# Tuning a minibinder against FlgN

The target was the bacterial flagellar protein FlgN.

Target sequence: MQSNIIEKLYASFADLETAIESAKRTLAQKENVPAEIVERLKSYDGILAKQRGLAASLCEFINQGNWDEVSRHVGLINGLSAMIRDDARAILAALTDDTRVTEEEDINFC

Starting binder sequence: PPPPLSDEEALAAIIRLVDDQQEELLARMSNGELAPPRLTSPEQRAAYARAVERVARWERIEQYFARLRDTDYRAYRREYRAWVREEVDEVAA

In silico complex, binder last:
């Protein structure tokens, strides 16, 4: 049975919003967290807002059968998600043992 | 409500949620699940084929940036964000 992809996207955005807020809250309470990292997490809110707008437009273009705009919006939603994911991976690596594999190569993050 | 996540757990959740979202969206596009129940006009069939090709091209560009990320993270972060922003601006235009 097919699930509505737009509903899945909105559910994913809501889950992302919750995880981003949790990260902001927890990191803001930690000592020695650079303010830049907290600001990067705050910037994810703007990215997520753009994704929500793109998803609404995507829904409209799917209903119209405008596949040129559908493909464009799919790419943009995924590109914005990749920006968040790759930045979050970099922050996580800086905060965890994953960065300790090559201490001399990556002792500073952003 | 779920218990609060640690910073590491919250960041890992962000990463996993994005991976799941991208996989689902790409799979639905590739399998034709976004298309109407029927694509009866030649114009609609051609437009959908172009859409699938455009997504495939986007994925190749993502692979380029993934390689840049592994060799020069700061250049990747700067160039990838600029590229996505330009694409978003074109949609807004």
């Amino acid at each position: 049975m097919q699930s509505n992809i737009i509903e899945k996207l909105y559910a994913s955005f809501a889950d992302l919003e919750t995880a981003i807020e949790s990260a902001k809250r927890t990191l803001a309470q930690k000592e020695n967290v650079p303010a830049e990292i907290v600001e990067r997490l705050k910037s994810y809110d703007g990215i997520l807002a753009k994704q929500r707008g793109l998803a609404a437009s995507l829904c409209e273009f799917i209903n119209q059968g405008n596949w040129d705009e559908v493909s464009r919006h799919v790419g943009l939603i995924n590109g914005l998600s990749a920006m968040i994911r790759d930045d979050a991976r970099a922050i996580l690596a800086a905060l965890t043992d994953d960065t300790r594999v090559t201490e001399e190569e990556d002792i500073n993050f952003c | 409500p779920p218990p609060p996540l640690s910073d590491e757990e919250a960041l890992a959740a962000i990463i996993r949620l994005v991976d799941d979202q991208q996989e689902e969206l790409l799979a639905r596009m590739s399998n034709g699940e976004l298309a109407p129940p029927r694509l009866t006009s030649p114009e609609q069939r051609a437009a959908y084929a172009r859409a699938v090709e455009r997504v495939a091209r986007w994925e190749r560009i993502e692979q380029y940036f993934a390689r840049l990320r592994d060799t020069d993270y700061r250049a990747y972060r700067r160039e990838y964000r600029a590229w996505v922003r330009e694409e978003v601006d074109e949609v807004a235009a």

Nothing here was measured in a lab: every structure and every effect on binding is a computed prediction.

## The first helix and its neighbours

Round 1 made the mutation L17E in the binder's first helix, where leucine lay against FlgN's D15 and L16. The result was a predicted loss, and the starting sequence remained the working design. The mutant could not be placed reliably on the target, but a negative charge probably sits poorly between an aspartate and a leucine.

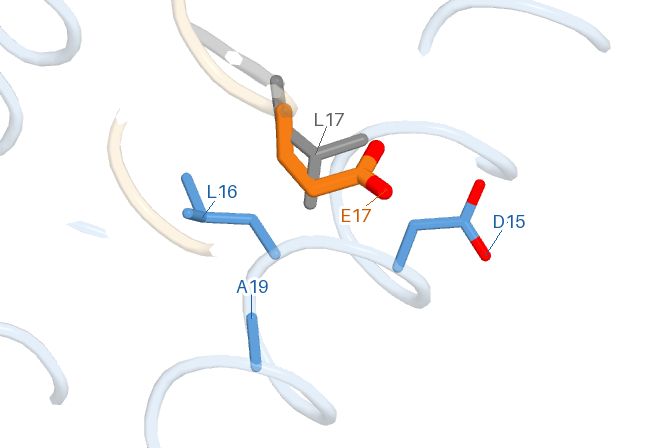
L17E beside target D15, L16 and A19, with the old side chain in gray, the new one in orange and target residues in blue. In every panel, a dashed line is a polar contact in that particular model; the text counts only contacts that most of the models share.

Round 2 tried A12H, at a position with no consistent target contact. It was predicted to be neutral and was not kept. The histidine reached FlgN's L92, but that extra touch apparently added little.

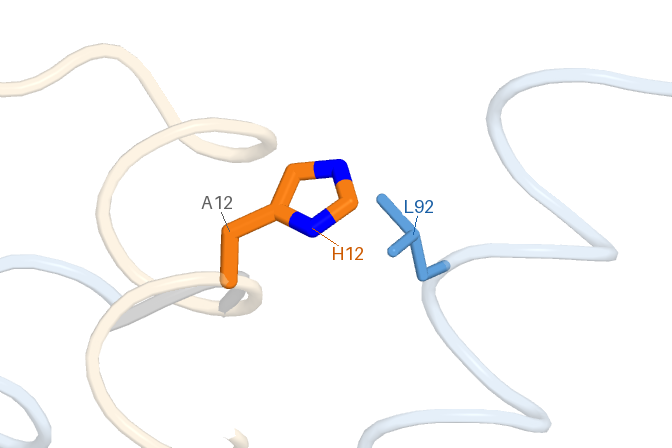
A12H beside target L92.

Round 3 paired D19Y with R74F. The aspartate formed salt bridges with FlgN's R85 and R89, while the arginine, in the third helix, had no regular target partner. The pair was predicted to be harmful and was dropped. No trustworthy complex emerged; removing an acid from beside two arginines is a plausible cause, though R74F may share the blame.

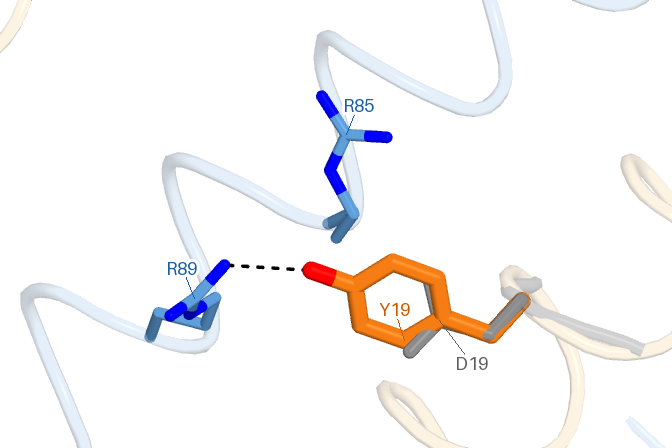
D19Y with target R85 and R89.

In round 4, Q21G came with Y76F. The glutamine touched target L9 and S12 and hydrogen-bonded to S12 and S81; the tyrosine leaned on target D86 and hydrogen-bonded to it. A large predicted loss ruled the pair out. The binding geometry was uncertain, but both mutations removed hydrogen-bonding groups, and glycine may also have loosened the helix.

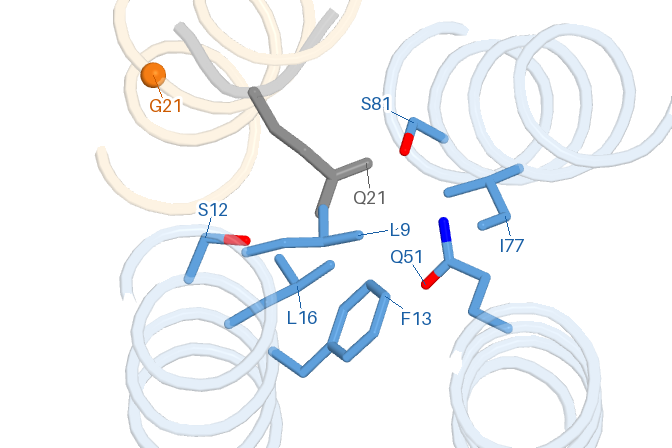
Q21G among target residues including L9, S12, F13 and S81.

## The third helix's tip, the loop and the binder's N-terminal end

Round 5 tested E90L, replacing a glutamate that formed a salt bridge with FlgN's R72. The predicted effect was neutral, so the glutamate stayed. Leucine found no lasting contact, which suggests that the bridge had been worth little, as is common for charge pairs exposed to water.

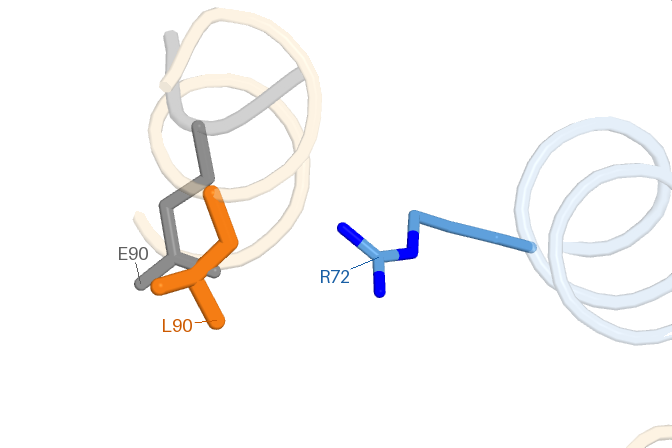
E90L near target R72.

Round 6 introduced P36A in the loop after the first helix, where proline rested against target W67. This brought a predicted gain and joined the working design. The alanine made no steady contact itself, but binder R38 now hydrogen-bonded to FlgN's N63 and the backbone of I62, while binder R28 let go of target S3. Removing a rigid proline may have let the loop settle into a better position.

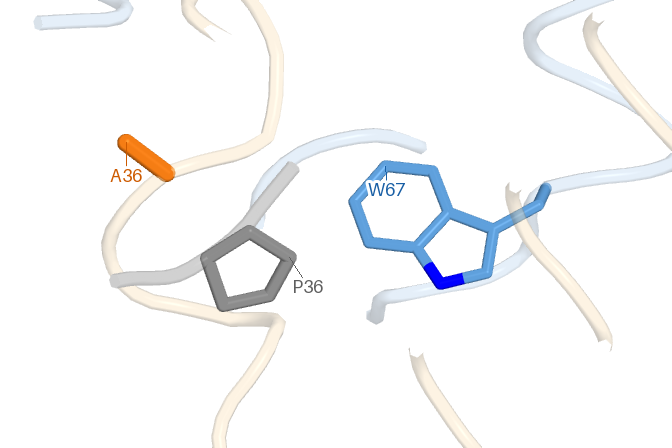
P36A next to target W67.

Round 7 combined A10S with E90H. The alanine sat against target S22 and A23, and the glutamate by now only grazed target R72. Predicted binding hardly moved, and neither mutation was retained. Serine added a hydrogen bond to target S22, while histidine stayed at the fringe of R72. A new hydrogen bond may only repay the cost of stripping water from its partners.

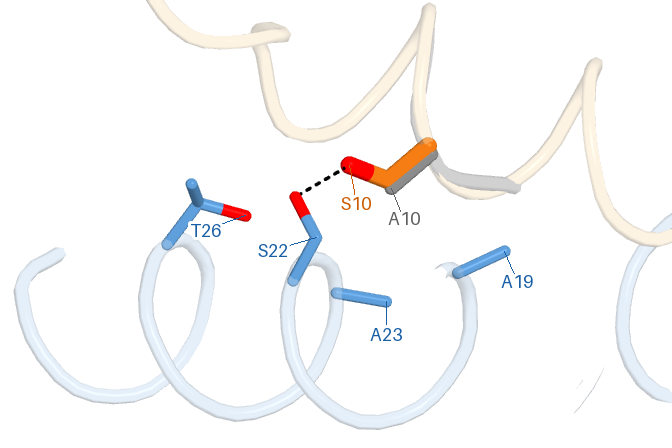
A10S with target A19, S22, A23 and T26.

Round 8 returned to the loop with L34F, where leucine touched FlgN's I5 and I62. The mutant was predicted to bind better and became the working design. Phenylalanine kept both contacts and also reached target V70, while binder Q44 gained a hydrogen bond to the backbone of target G65. The larger ring probably covered this hydrophobic patch more fully.

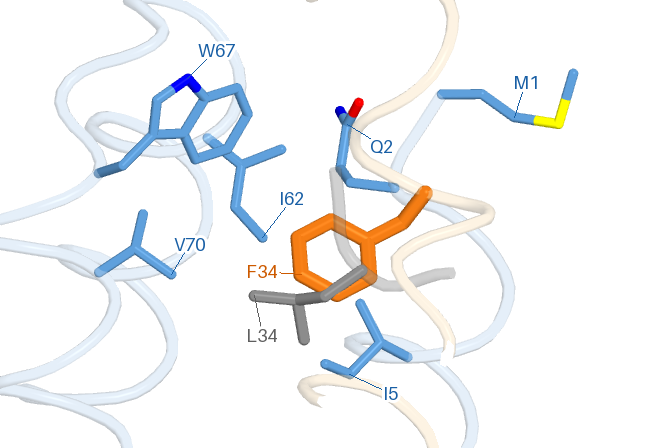
L34F among target residues including I5, I62, W67 and V70.

Round 9 made L5V and M29W. The leucine's backbone hydrogen-bonded to target T26, and the methionine lay against target V70 and S71. Together the mutations were predicted to be deleterious, and they were discarded. Valine only brushed target S22 and T26. Tryptophan kept methionine's partners, but binder L39 and V55 lost contact with target W67 and V74, respectively. Either the missing hydrogen bond or crowding by the bulky ring could explain the loss.

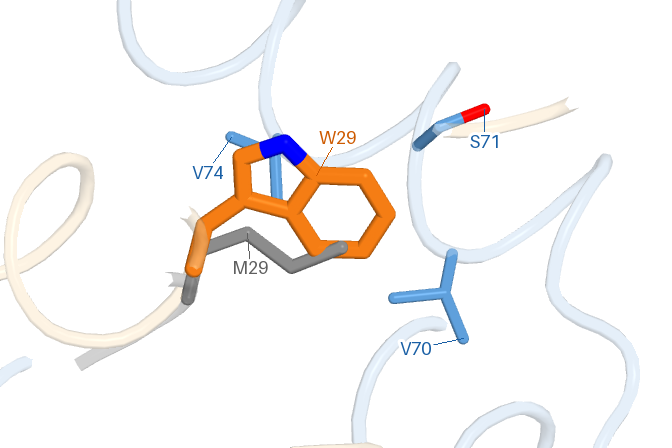
M29W with target V70, S71 and V74.

## The helical faces

Round 10 brought I14T and Y48D. The isoleucine nestled against FlgN's A19 and I20, and the tyrosine against W67. The predicted effect was strongly negative, and the working design stood. No dependable bound arrangement was found. Both mutations put smaller, more polar groups opposite hydrophobic surfaces, a likely cost that cannot be divided between them.

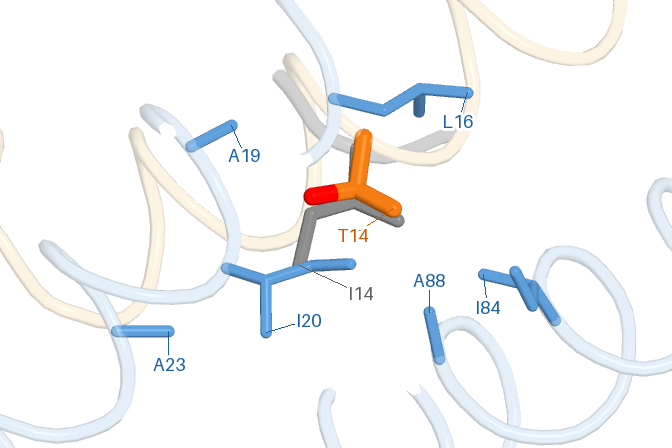
I14T among target residues including L16, A19, I20 and A23.

Round 11 tried S6N with R81N. The serine skimmed target T26, and the arginine rested on target M83. The pair gave a predicted loss and was set aside. Both asparagines kept those contacts, so the local picture offers little explanation, although farther away binder L25 parted from target I5 and binder Q44 lost its bond to target G65.

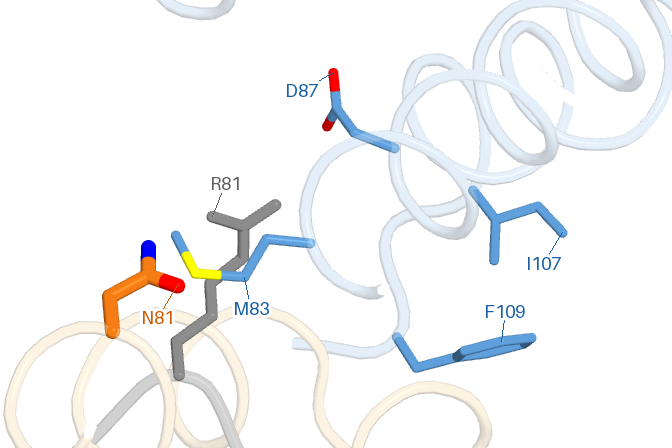
R81N with target M83, D87, I107 and F109.

The mutation in round 12 was I15M, at an isoleucine touching FlgN's R85, A88 and R89. It was predicted to be harmful and was not adopted. Methionine met the same residues, but the salt bridge from binder D19 to target R89 disappeared, along with some more distant contacts. Compact, branched isoleucine may hold that arginine in place better than a flexible chain does.

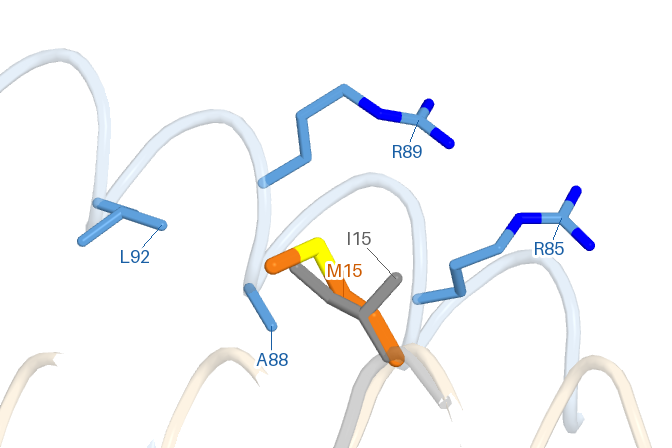
I15M with target R85, A88, R89 and L92.

Round 13 applied L17M to the leucine facing target D15 and L16. The mutant was predicted to bind worse, so leucine stayed. Methionine kept both partners and added target A19, yet the binder lost contacts elsewhere with target I5, G65 and W67. Taken with L17E, this suggests that leucine's shape mattered as well as its hydrophobicity.

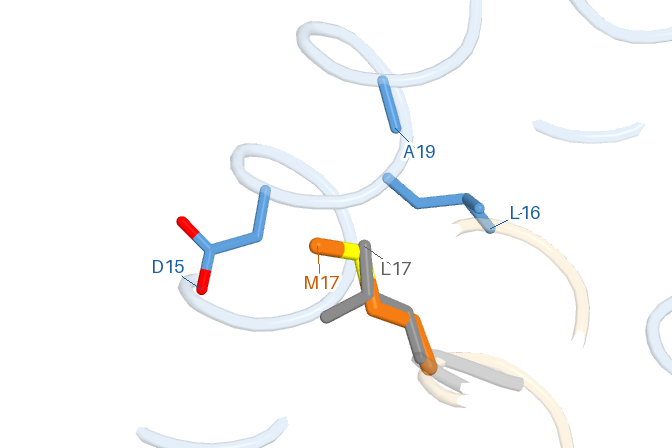
L17M beside target D15, L16 and A19.

Round 14 made V55S in the second helix, where valine pressed against FlgN's S71 and V74. The predicted loss was large, and the mutation was rejected. Serine hydrogen-bonded to S71 but no longer touched V74, and binder L39 came away from target W67. The polar bond was apparently a poor trade for hydrophobic contact.

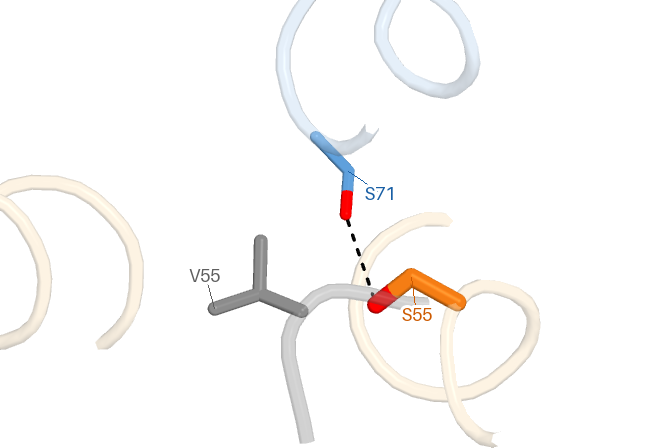
V55S near target S71, with the old binder superimposed on the new pose.

Round 15 tested Q21R, changing the glutamine that touched target L9 and hydrogen-bonded to S12 and S81. This was predicted to be strongly deleterious and was not kept. Arginine still touched S12 and formed a salt bridge with target D15, but gave up L9 and the hydrogen bonds. Glutamine's length and neutral amide seem to suit this site, a reading consistent with the round that included Q21G.

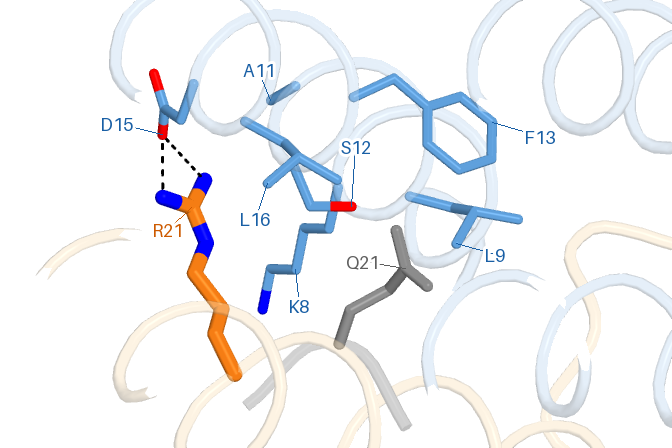
Q21R among target residues including L9, S12 and D15.

Round 16 joined V55L to Y80H. The valine contacted target S71 and V74, and the tyrosine lay on target A82 and M83. The predicted effect was positive, and both entered the working design. Leucine held on to V74, binder A51 gained a backbone hydrogen bond to S71, and histidine only skirted target G79, A82 and M83. Given V55S, a larger hydrophobic residue at binder position 55 is an appealing explanation, but neither mutation was tested alone.

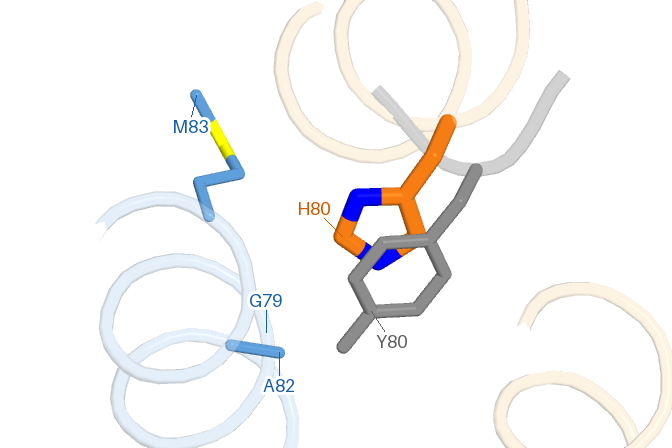
Y80H with target G79, A82 and M83.

## The outer helices and the loop

Round 17 replaced two glutamates through E8M and E87L. The first touched FlgN's L92, and the second scarcely reached L76. The pair was predicted to be harmless but no improvement, and was left out. Methionine contacted target L92 and T96, and leucine settled against L76. These sites may be too exposed for added hydrophobic surface to pay off.

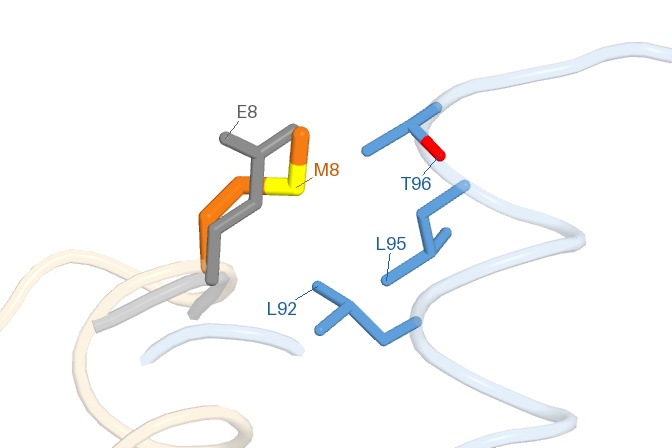
E8M with target L92, L95 and T96.

Round 18 combined Q22A and V88L. The glutamine lay against target N78 and S81, hydrogen-bonding to R85 and the backbone of N78; the valine made only glancing contact with target L76. A predicted gain carried both into the working design. Alanine stayed against N78 and hydrogen-bonded to it through its own backbone, while leucine engaged target L54 and L76. The longer leucine may have filled a hydrophobic gap, and alanine may have steadied its helix, but their separate contributions are unknown.

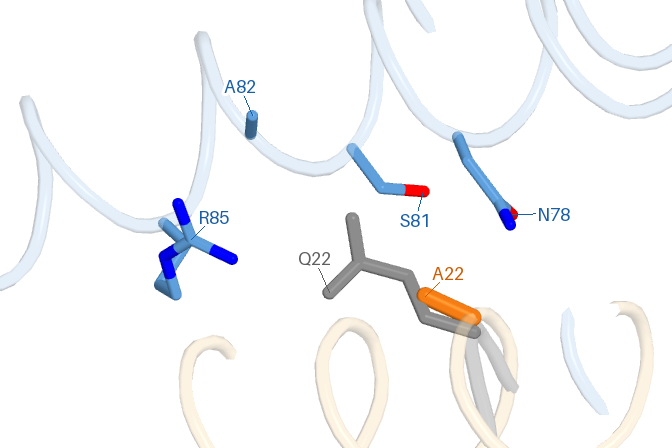
Q22A with target N78, S81, A82 and R85.

Round 19 made P37G, at a loop proline with no persistent target contact. It was predicted to be beneficial and was kept. Glycine found no steady partner either. Elsewhere, binder R54 gained a salt bridge with target D68, while a few contacts vanished, including the hydrogen bond from binder Q21 to target S81. These changes do not clearly explain the gain, though a more flexible loop may have eased the overall fit.

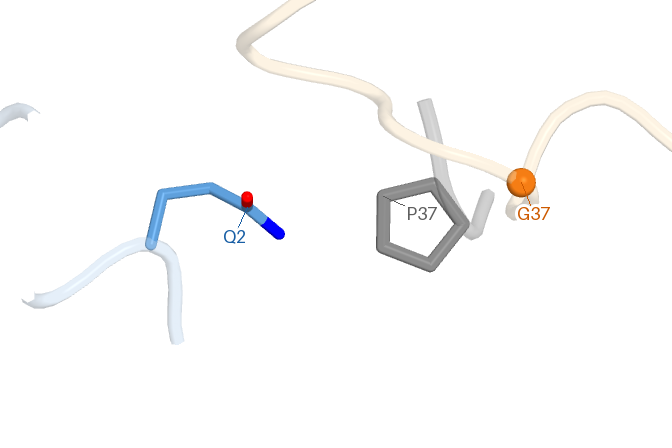
P37G near target Q2.

## The whole interface

The best design carried Q22A, L34F, P36A, P37G, V55L, Y80H and V88L. It was predicted to bind far better than the starting binder, with a confidently modelled interface.

Final binder sequence: PPPPLSDEEALAAIIRLVDDQAEELLARMSNGEFAAGRLTSPEQRAAYARAVERLARWERIEQYFARLRDTDYRAYRREHRAWVREELDEVAA

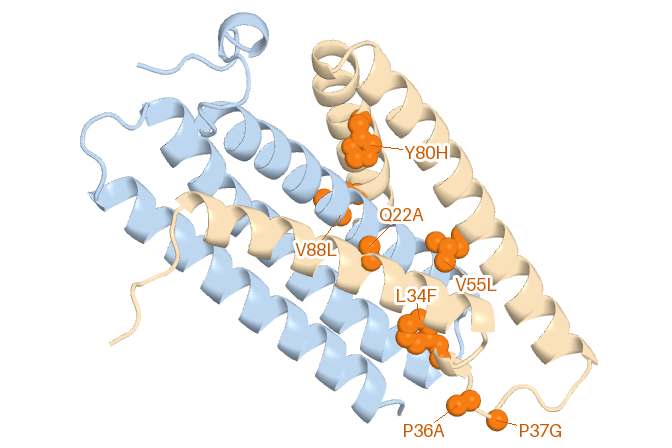
The final complex, with FlgN in pale blue, the binder in pale orange and side chains that differ from the start as orange spheres.

The predictions favored a first helix with a well-fitted hydrophobic face: binder L11, I14, I15, L17 and V18 against the FlgN surface around L16, I20, A88 and L92. At binder positions 15 and 17, the original branched side chains did better than methionine. Among polar residues, the clearest preference was for binder Q21 beside target S12. Binder D19, opposite target R85 and R89, and binder Y76, opposite target D86, also looked worth keeping, though each was changed only as part of a pair.

In the loop, the predictions favored an aromatic ring at binder position 34, against target I5, I62 and V70, and small residues in place of the prolines at 36 and 37. On the other helices, the best design had aromatic Y48 against target W67, L55 against target V74, and L88 against target L54 and L76. The evidence for needing a nonpolar side chain was most direct at position 55.

The changes to avoid, by these predictions, were polar or charged groups at the hydrophobic contacts and replacement of binder Q21 with arginine or, probably, glycine. A new hydrogen bond or salt bridge did not make up for a lost fit, and extra contacts at binder positions 8, 10, 12 and 87 brought no clear predicted benefit.